The surface this nanobody covered on HlyU, a transcriptional activator from Rhodospirillales, was a patch of strands and their flanking loops, where methionine, alanine, proline and leucine lay among lysines and glutamates. All structures and changes in binding described here were computed, and none was confirmed by measurement.

The target sequence: MSFFSKIFGLSSMDKEKAKPKDEPVMYEGYAIVPSPDKAESGQWRLSGYIKKLGENPDDPEMERFFLRADTFPSREEAVEFTVRKGRQIIDEQGKRLFVDGEPTGRA

The starting nanobody: QVQLAESGGGLVQPGGSLRLSCSASGGSFDIFYVGWYRQAPGKQRELVASITLSGDGETNYADSVKGRFTISRDNVEKRVYLEMNNLKPEDTAVYYCNAFADNRFYWGQGTQVTVSS

The two are predicted to dock like this:
Amino acid sequence: MSFFSKIFGLSSMDKEKAKPKDEPVMYEGYAIVPSPDKAESGQWRLSGYIKKLGENPDDPEMERFFLRADTFPSREEAVEFTVRKGRQIIDEQGKRLFVDGEPTGRA
Amino acid sequence: QVQLAESGGGLVQPGGSLRLSCSASGGSFDIFYVGWYRQAPGKQRELVASITLSGDGETNYADSVKGRFTISRDNVEKRVYLEMNNLKPEDTAVYYCNAFADNRFYWGQGTQVTVSS
């Protein structure tokens, strides 16, 4: 059983390396977490989260979900444009993004 | 759960130096960011220096510490350091390590730095 797992693990490793990763991007003290979603068309939708530190160490962190109608043929492209949109949202809204103080919301 | 531990704080005279260390344990998650923050009594916590641990290792410094403080990583020991030189009384604060991993922020417990003659 472990011999097969090692062989399939190599296949899994190749599959994992070929797969785009949702690497978070730190921007202006926020974390942009890309999370593209597969649309009905089979394309990838622009979506992700912007996360912010709480005011105190024990406070829950805050997050805002953003989704746009834009779709892309590859997940890697959707990740790239999600990060760009996340930066744009932060640039435009800044502190107002979390002004209501709620732990979650939309942007 | 990722747990962060700071060390290297203490009492030092003006013009002195300290090296803070931040280490992480309790998980196998990649860490994408480490920041050093400080908080003086009655003041808001402020970013001092940060380093991204993915990509090219981009660093950022508060203006008040540029040229005096250096943030660096040791990939072998899996530590992030804050080298603090030419310390001034206004650098007196509790220094906190902050990291982004597993899609969330984690804080250390803090280490006191006191710069006094």

Numbering runs sequentially along each chain, not by an antibody scheme, and residues are the binder's unless marked as the target's. At the start, F32 and Y33 of CDR1 covered target E23, P24 and M26. F100 and F105 of CDR3 lay across the strands, while framework residues met target L53 and P57. Each mutant was made from, and compared with, the best design so far, the template.

## Mutant 1

The edits were N to V at position 98 and F to W at 105. N98 had touched target L53, and F105 target M26, A31, K51 to L53, and E61. Predicted affinity rose, and this became the template. Both positions kept their contacts, while W105 added packing on target E61 and a hydrogen bond to the target K51 backbone. Tryptophan's ring NH and valine's fit with leucine may both have contributed.

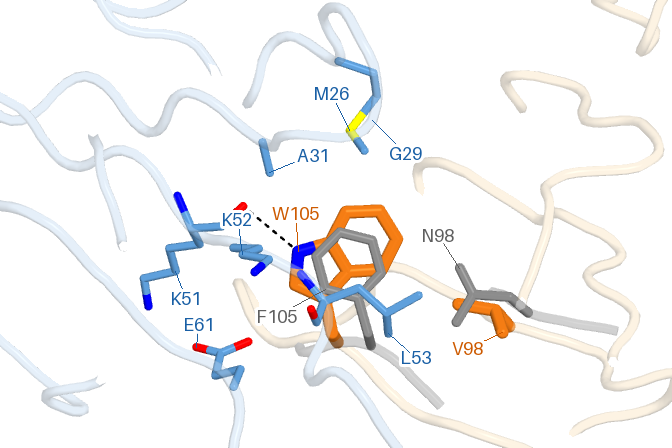
F105W and N98V, with old side chains gray, new ones orange, and target residues, including M26, K51, L53 and E61, blue. Throughout, dashed lines are the polar contacts of just the one model drawn; only those that persist from model to model count as bonds in the text.

## Mutant 2

Next came I to Y at position 31 and G to K at 55, where the old residues grazed target F4 and K6, respectively. Computed binding went down sharply. Neither replacement found a steady partner, and W105 lost its packing on target E61, perhaps because the binder shifted.

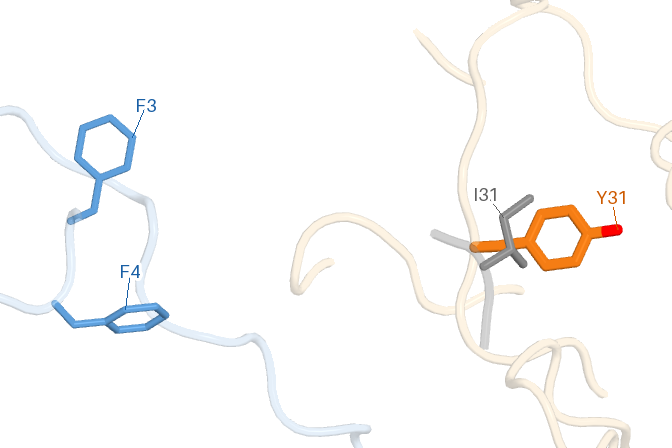
I31Y beside target F3 and F4.

## Mutant 3

This mutant changed D to I at position 30, Y to I at 33, F to Y at 100 and R to T at 104. Y33 had rested on target M26, and F100 on target P24, M26, A31, V33 and K51; the others were peripheral. Predicted binding was far weaker. The binder could not be placed reliably, leaving the cause open.

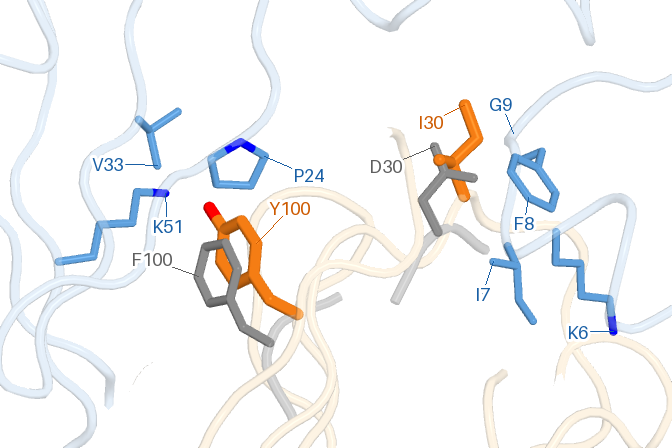
F100Y and D30I, with target I7, P24, V33 and K51.

## Mutant 4

Here S went to R at position 54, which brushed target E23, and F to P at 100, over the strands. Predicted affinity fell steeply. The binder sat differently, with R54 unengaged and P100 only skimming target L53. Proline probably could not replace the broad aromatic face.

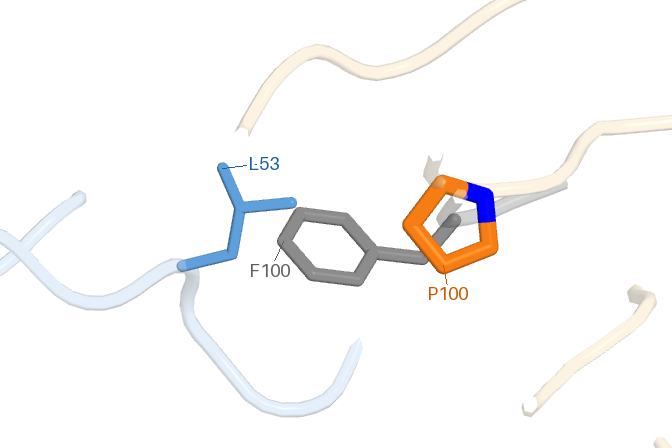
F100P near target L53, with the old binder laid onto the new pose.

## Mutant 5

The edits were D to P at position 30, F to I at 32, Y to L at 33 and R to K at 104. Only the two aromatics had made firm contact, covering target E23, P24 and M26. The set was expected to hurt greatly. I32 kept its partners, but L33 moved to target P24 and V98 left target L53, suggesting that smaller side chains let the binder slide.

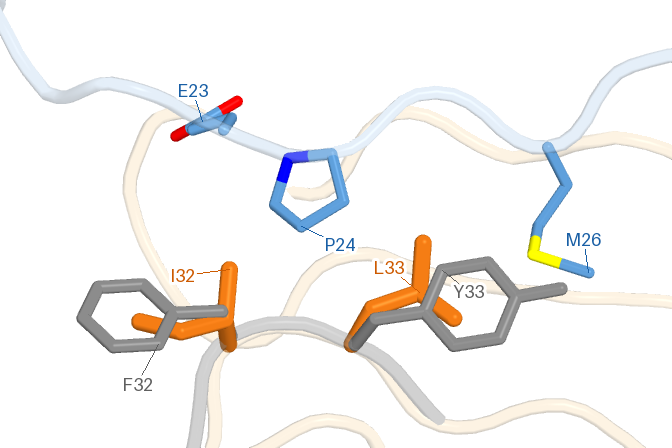
F32I and Y33L by target E23, P24 and M26, overlaid in the new pose.

## Mutant 6

This one paired I to V at position 31, marginally touching target F4, with F to R at 100, on the patch around target A31. Computed binding dropped a long way, and no dependable pose emerged. A positive charge plausibly suited neither that greasy patch nor target K51.

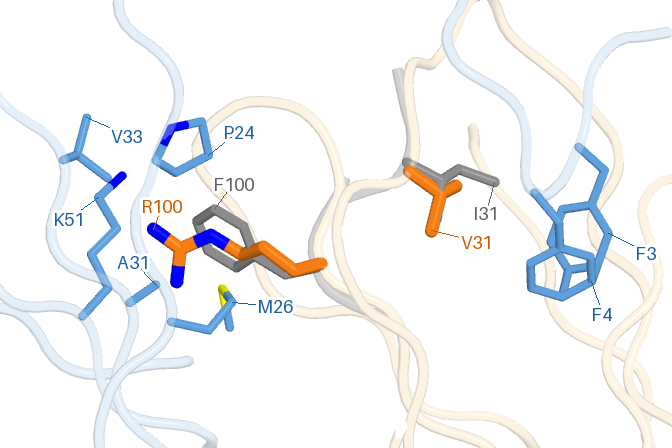
F100R and I31V laid onto the earlier pose, with target F4, M26, A31 and K51.

## Mutant 7

At the same two sites, I became T at position 31 and F became Y at 100. Predicted binding was much weaker. Y100 held only target P24, and both N103 and W105 lost hydrogen bonds to target K51. The added hydroxyl may have been hard to bury, although T31, with no steady contact, could have shared the blame.

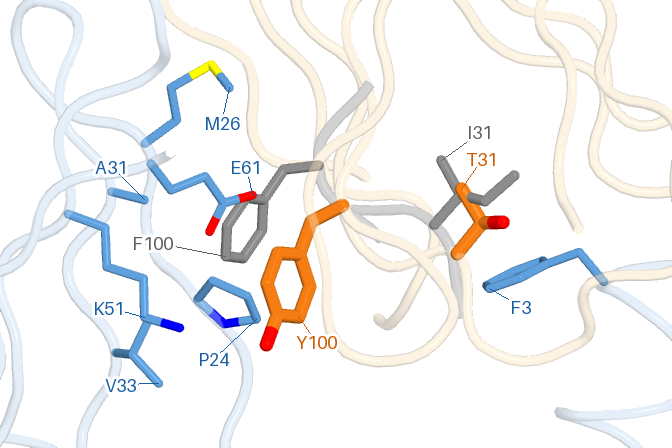
F100Y and I31T, with target F3, P24, M26 and K51.

## Mutant 8

Then came G to T at position 27, which had no steady partner, and W to Q at 105, which spanned target M26, K51, L53 and their neighbors. Predicted affinity fell. T27 grazed target I7, and Q105 reached only target L53 and G54. Its hydrogen bond to the latter's backbone apparently did not repay the lost ring.

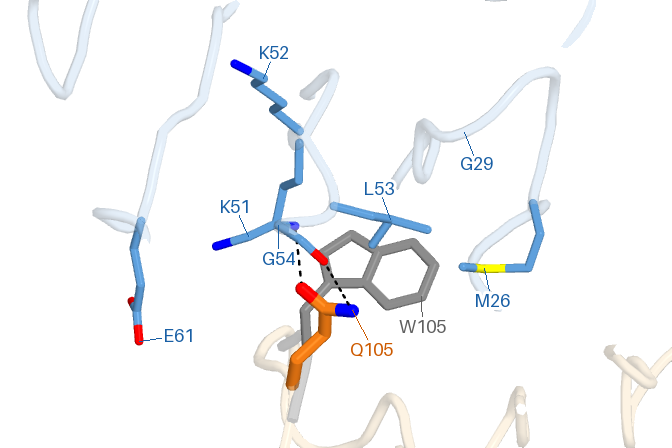
W105Q among target M26, K51, L53, G54 and E61.

## Mutant 9

F changed to M at position 32, against target E23 and P24, and W to K at 105, alongside target K51 to L53. The pair was expected to hurt badly. No trustworthy placement was found; removing two rings and putting lysine near target lysines were both plausible costs.

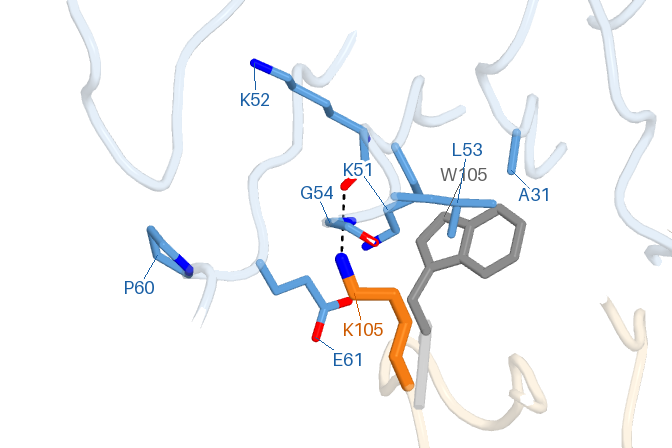
W105K with target K51, K52, L53 and E61.

## Mutant 10

The edits were I to A at position 31, F to W at 32, S to Y at 54 and N to S at 103. F32 had covered target E23 and P24, N103 had bonded through its backbone to target K51, and the others made glancing contact. Computed binding went far down. W32 and S103 preserved those contacts and Y54 gained target P20 and E23, but W105 came off target K51, which may have outweighed the gain.

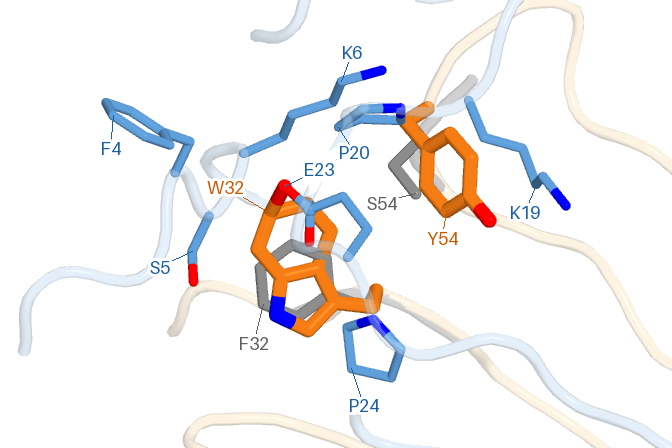
F32W and S54Y near target P20, E23 and P24, overlaid in the new pose.

## Mutant 11

In CDR2, T went to I at position 52 and D to G at 56. Neither old residue had touched the target steadily. Predicted binding was far stronger, making this the template. The binder shifted, and I52 settled against target M26, a natural hydrophobic pairing. G56 made no steady contact, but its flexibility or the lost charge could also have mattered.

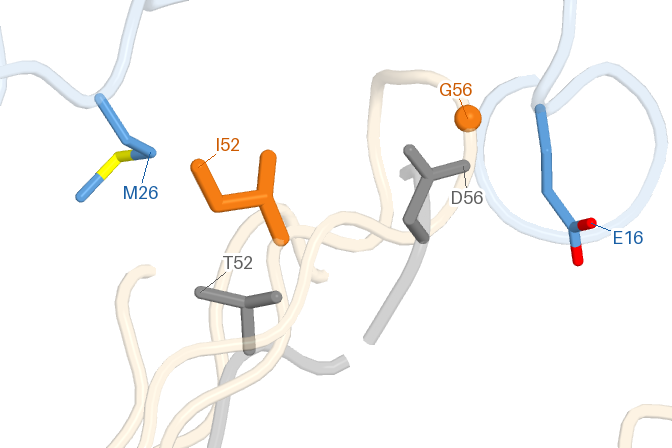
T52I and D56G, with target E16 and M26.

## Mutant 12

This mutant took G to S at position 27, I to Y at 31, F to E at 32 and I to P at 52. G27 had been free, while I31 met target I7, F32 target E23 and P24, and I52 target M26. Predicted affinity fell heavily, and the pose became uncertain. Repulsion between E32 and target E23 was one possible cause.

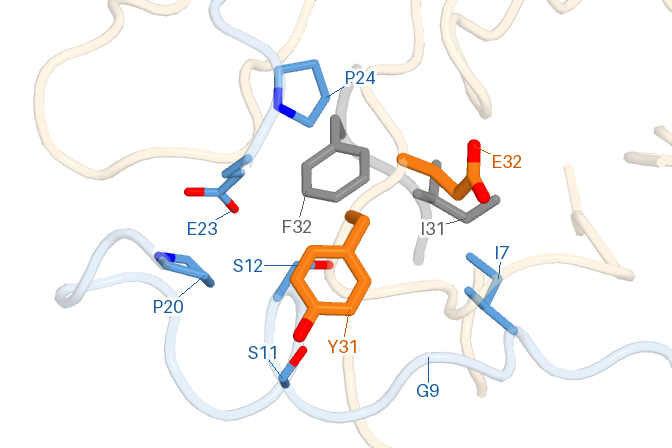
F32E and I31Y laid onto the earlier pose, with target I7, E23 and P24.

## Mutant 13

The edits were F to G at position 29, F to Y at 32, D to G at 102 and N to D at 103. F29 had brushed target I7 and F8, F32 lay on target E23 and P24, D102 was free, and N103 met target V33 and K51. Computed binding went up, and all four entered the template. Y32 extended to target M26, D103 kept only the backbone bond to target K51, and R45 traded a hydrogen bond to target G54 for one to target N56. Tyrosine's reach may have helped, but no edit was isolated.

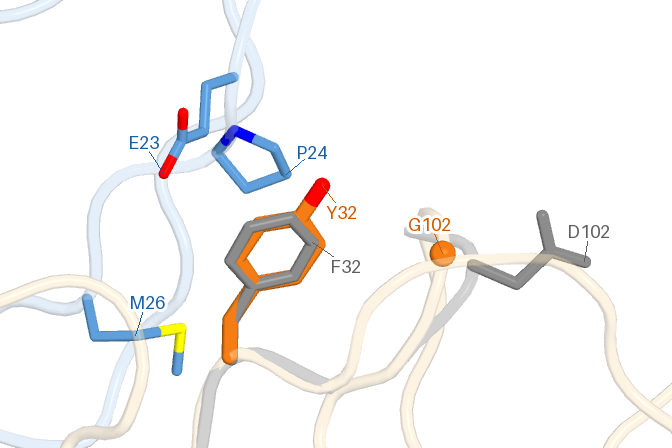
F32Y and D102G by target E23, P24 and M26, overlaid in the new pose.

## Mutant 14

S became Y at position 54, lightly touching target P24 and M26, and V became M at 98, on target L53. Predicted binding was much weaker. Y54 bonded to the target M26 backbone and M98 kept its partner, but Y32 left target M26, and R45 and W105 lost hydrogen bonds. The extra bulk probably displaced the binder.

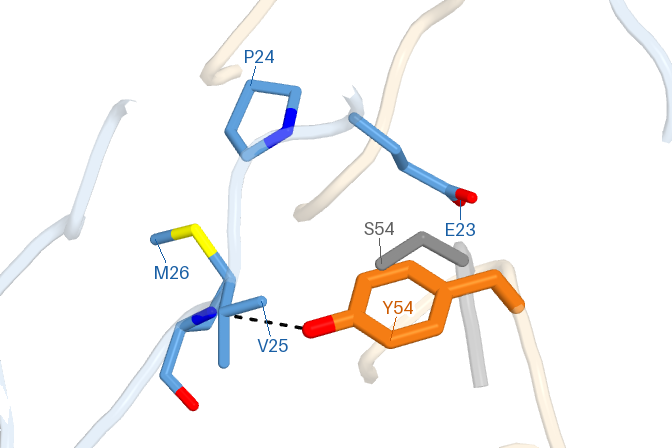
S54Y along target E23 to M26, overlaid in the new pose.

## Mutant 15

Next were Y to W at position 32, which covered target E23, P24 and M26, and S to I at 54, at that patch's edge. Predicted affinity fell sharply. W32 lost target M26 and I54 merely grazed target E23, though such modest changes hardly explained so large a drop.

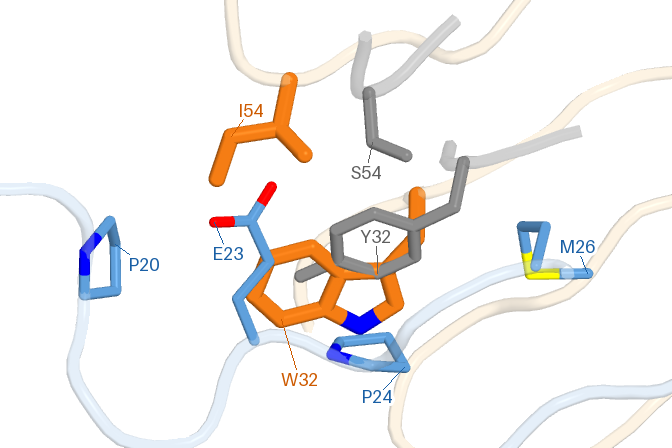
Y32W and S54I, with target P20, E23, P24 and M26.

## Mutant 16

G went to H at position 102 and Y to F at 106, replacing residues in faint contact with target P24 and L53, respectively. The edits were expected to hurt. Neither new residue held the target, and D103 gained target V33, so the contacts offered no clear reason.

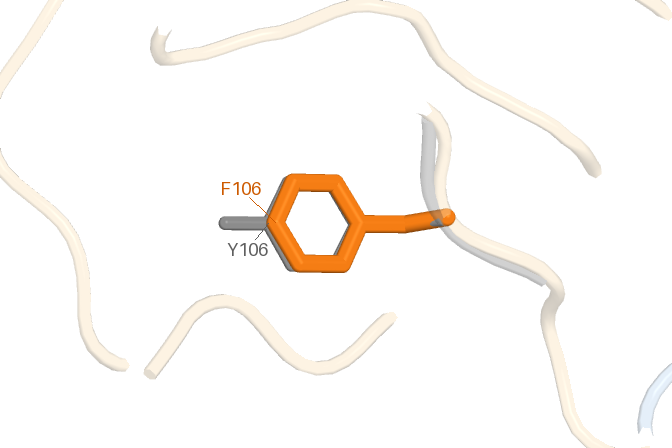
Y106F, overlaid in the new pose, with no target residue near enough to draw.

## Mutant 17

This one changed Y to Q at position 33, I to R at 52, F to Y at 100 and G to P at 102. The first three had all leaned on target M26, and G102 skimmed target P24. Computed binding went down steeply, with no reliable pose. More polar groups around the methionine were a likely cost.

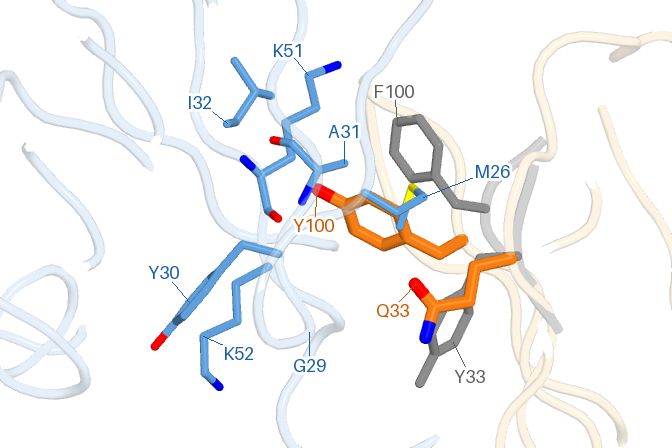
F100Y and Y33Q laid onto the earlier pose, with target M26, A31 and K51.

## Mutant 18

Along CDR3, G became I at position 102, D became W at 103, R became G at 104 and W became R at 105. D103 and W105 had both bonded to target K51, while the others brushed target P24 and E61. Predicted binding was far weaker. The binder had no convincing placement, perhaps because it lacked the broad packing of W105.

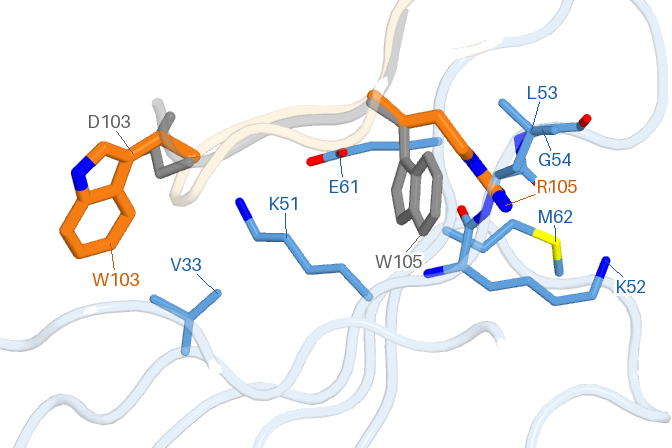
W105R and D103W laid onto the earlier pose, with target V33, K51, L53 and E61.

## Mutant 19

The edits were Y to R at position 33, on target M26, and F to L at 100, across the strands. Predicted affinity fell a long way. In a different pose, R33 met target E55, and L100 target M26 and L53. Leucine may have been too small, or arginine drawn toward the glutamate.

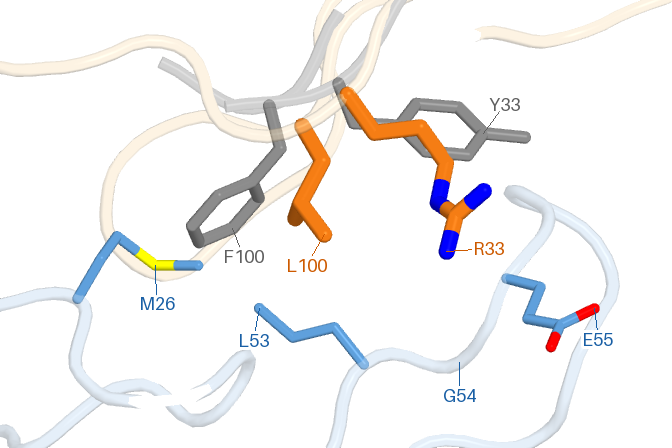
F100L and Y33R with target M26, L53 and E55, overlaid in the new pose.

## The design and its lessons

The best design overall was mutant 13, whose predicted binding was far stronger than the starting nanobody's. It carried V98 and W105 from mutant 1, I52 and G56 from mutant 11, and its own G29, Y32, G102 and D103.

Its sequence: QVQLAESGGGLVQPGGSLRLSCSASGGSGDIYYVGWYRQAPGKQRELVASIILSGGGETNYADSVKGRFTISRDNVEKRVYLEMNNLKPEDTAVYYCVAFAGDRWYWGQGTQVTVSS

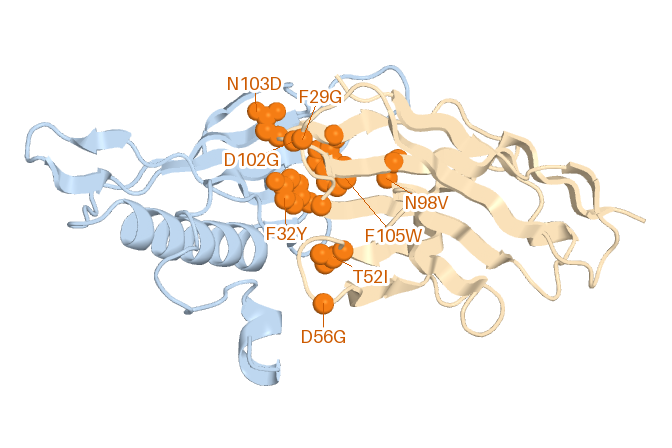
The whole final complex, with the target pale blue, the binder pale orange, and side chains that differ from the start as orange spheres.

So what did this target want? Edits always came in groups, so the preferences at single positions remained inferences. The predictions favored hydrophobic cover for two target residues: Y32, Y33 and I52 around target M26, and Y37, a compact V98 and W107 around target L53. Between them they favored phenylalanine at 100 and tryptophan at 105, which combined broad packing with hydrogen bonds. Further hydrogen bonds ran from the backbone at 103 to target K51, and from R45 and W107 to the target loop at G54 to N56.

The predictions went against every mutant that replaced F100, even with tyrosine, removed the ring at 32, 33 or 105, put tryptophan at 32, or enlarged S54. They favored keeping that aromatic core seated, and adding contacts only where they left it in place.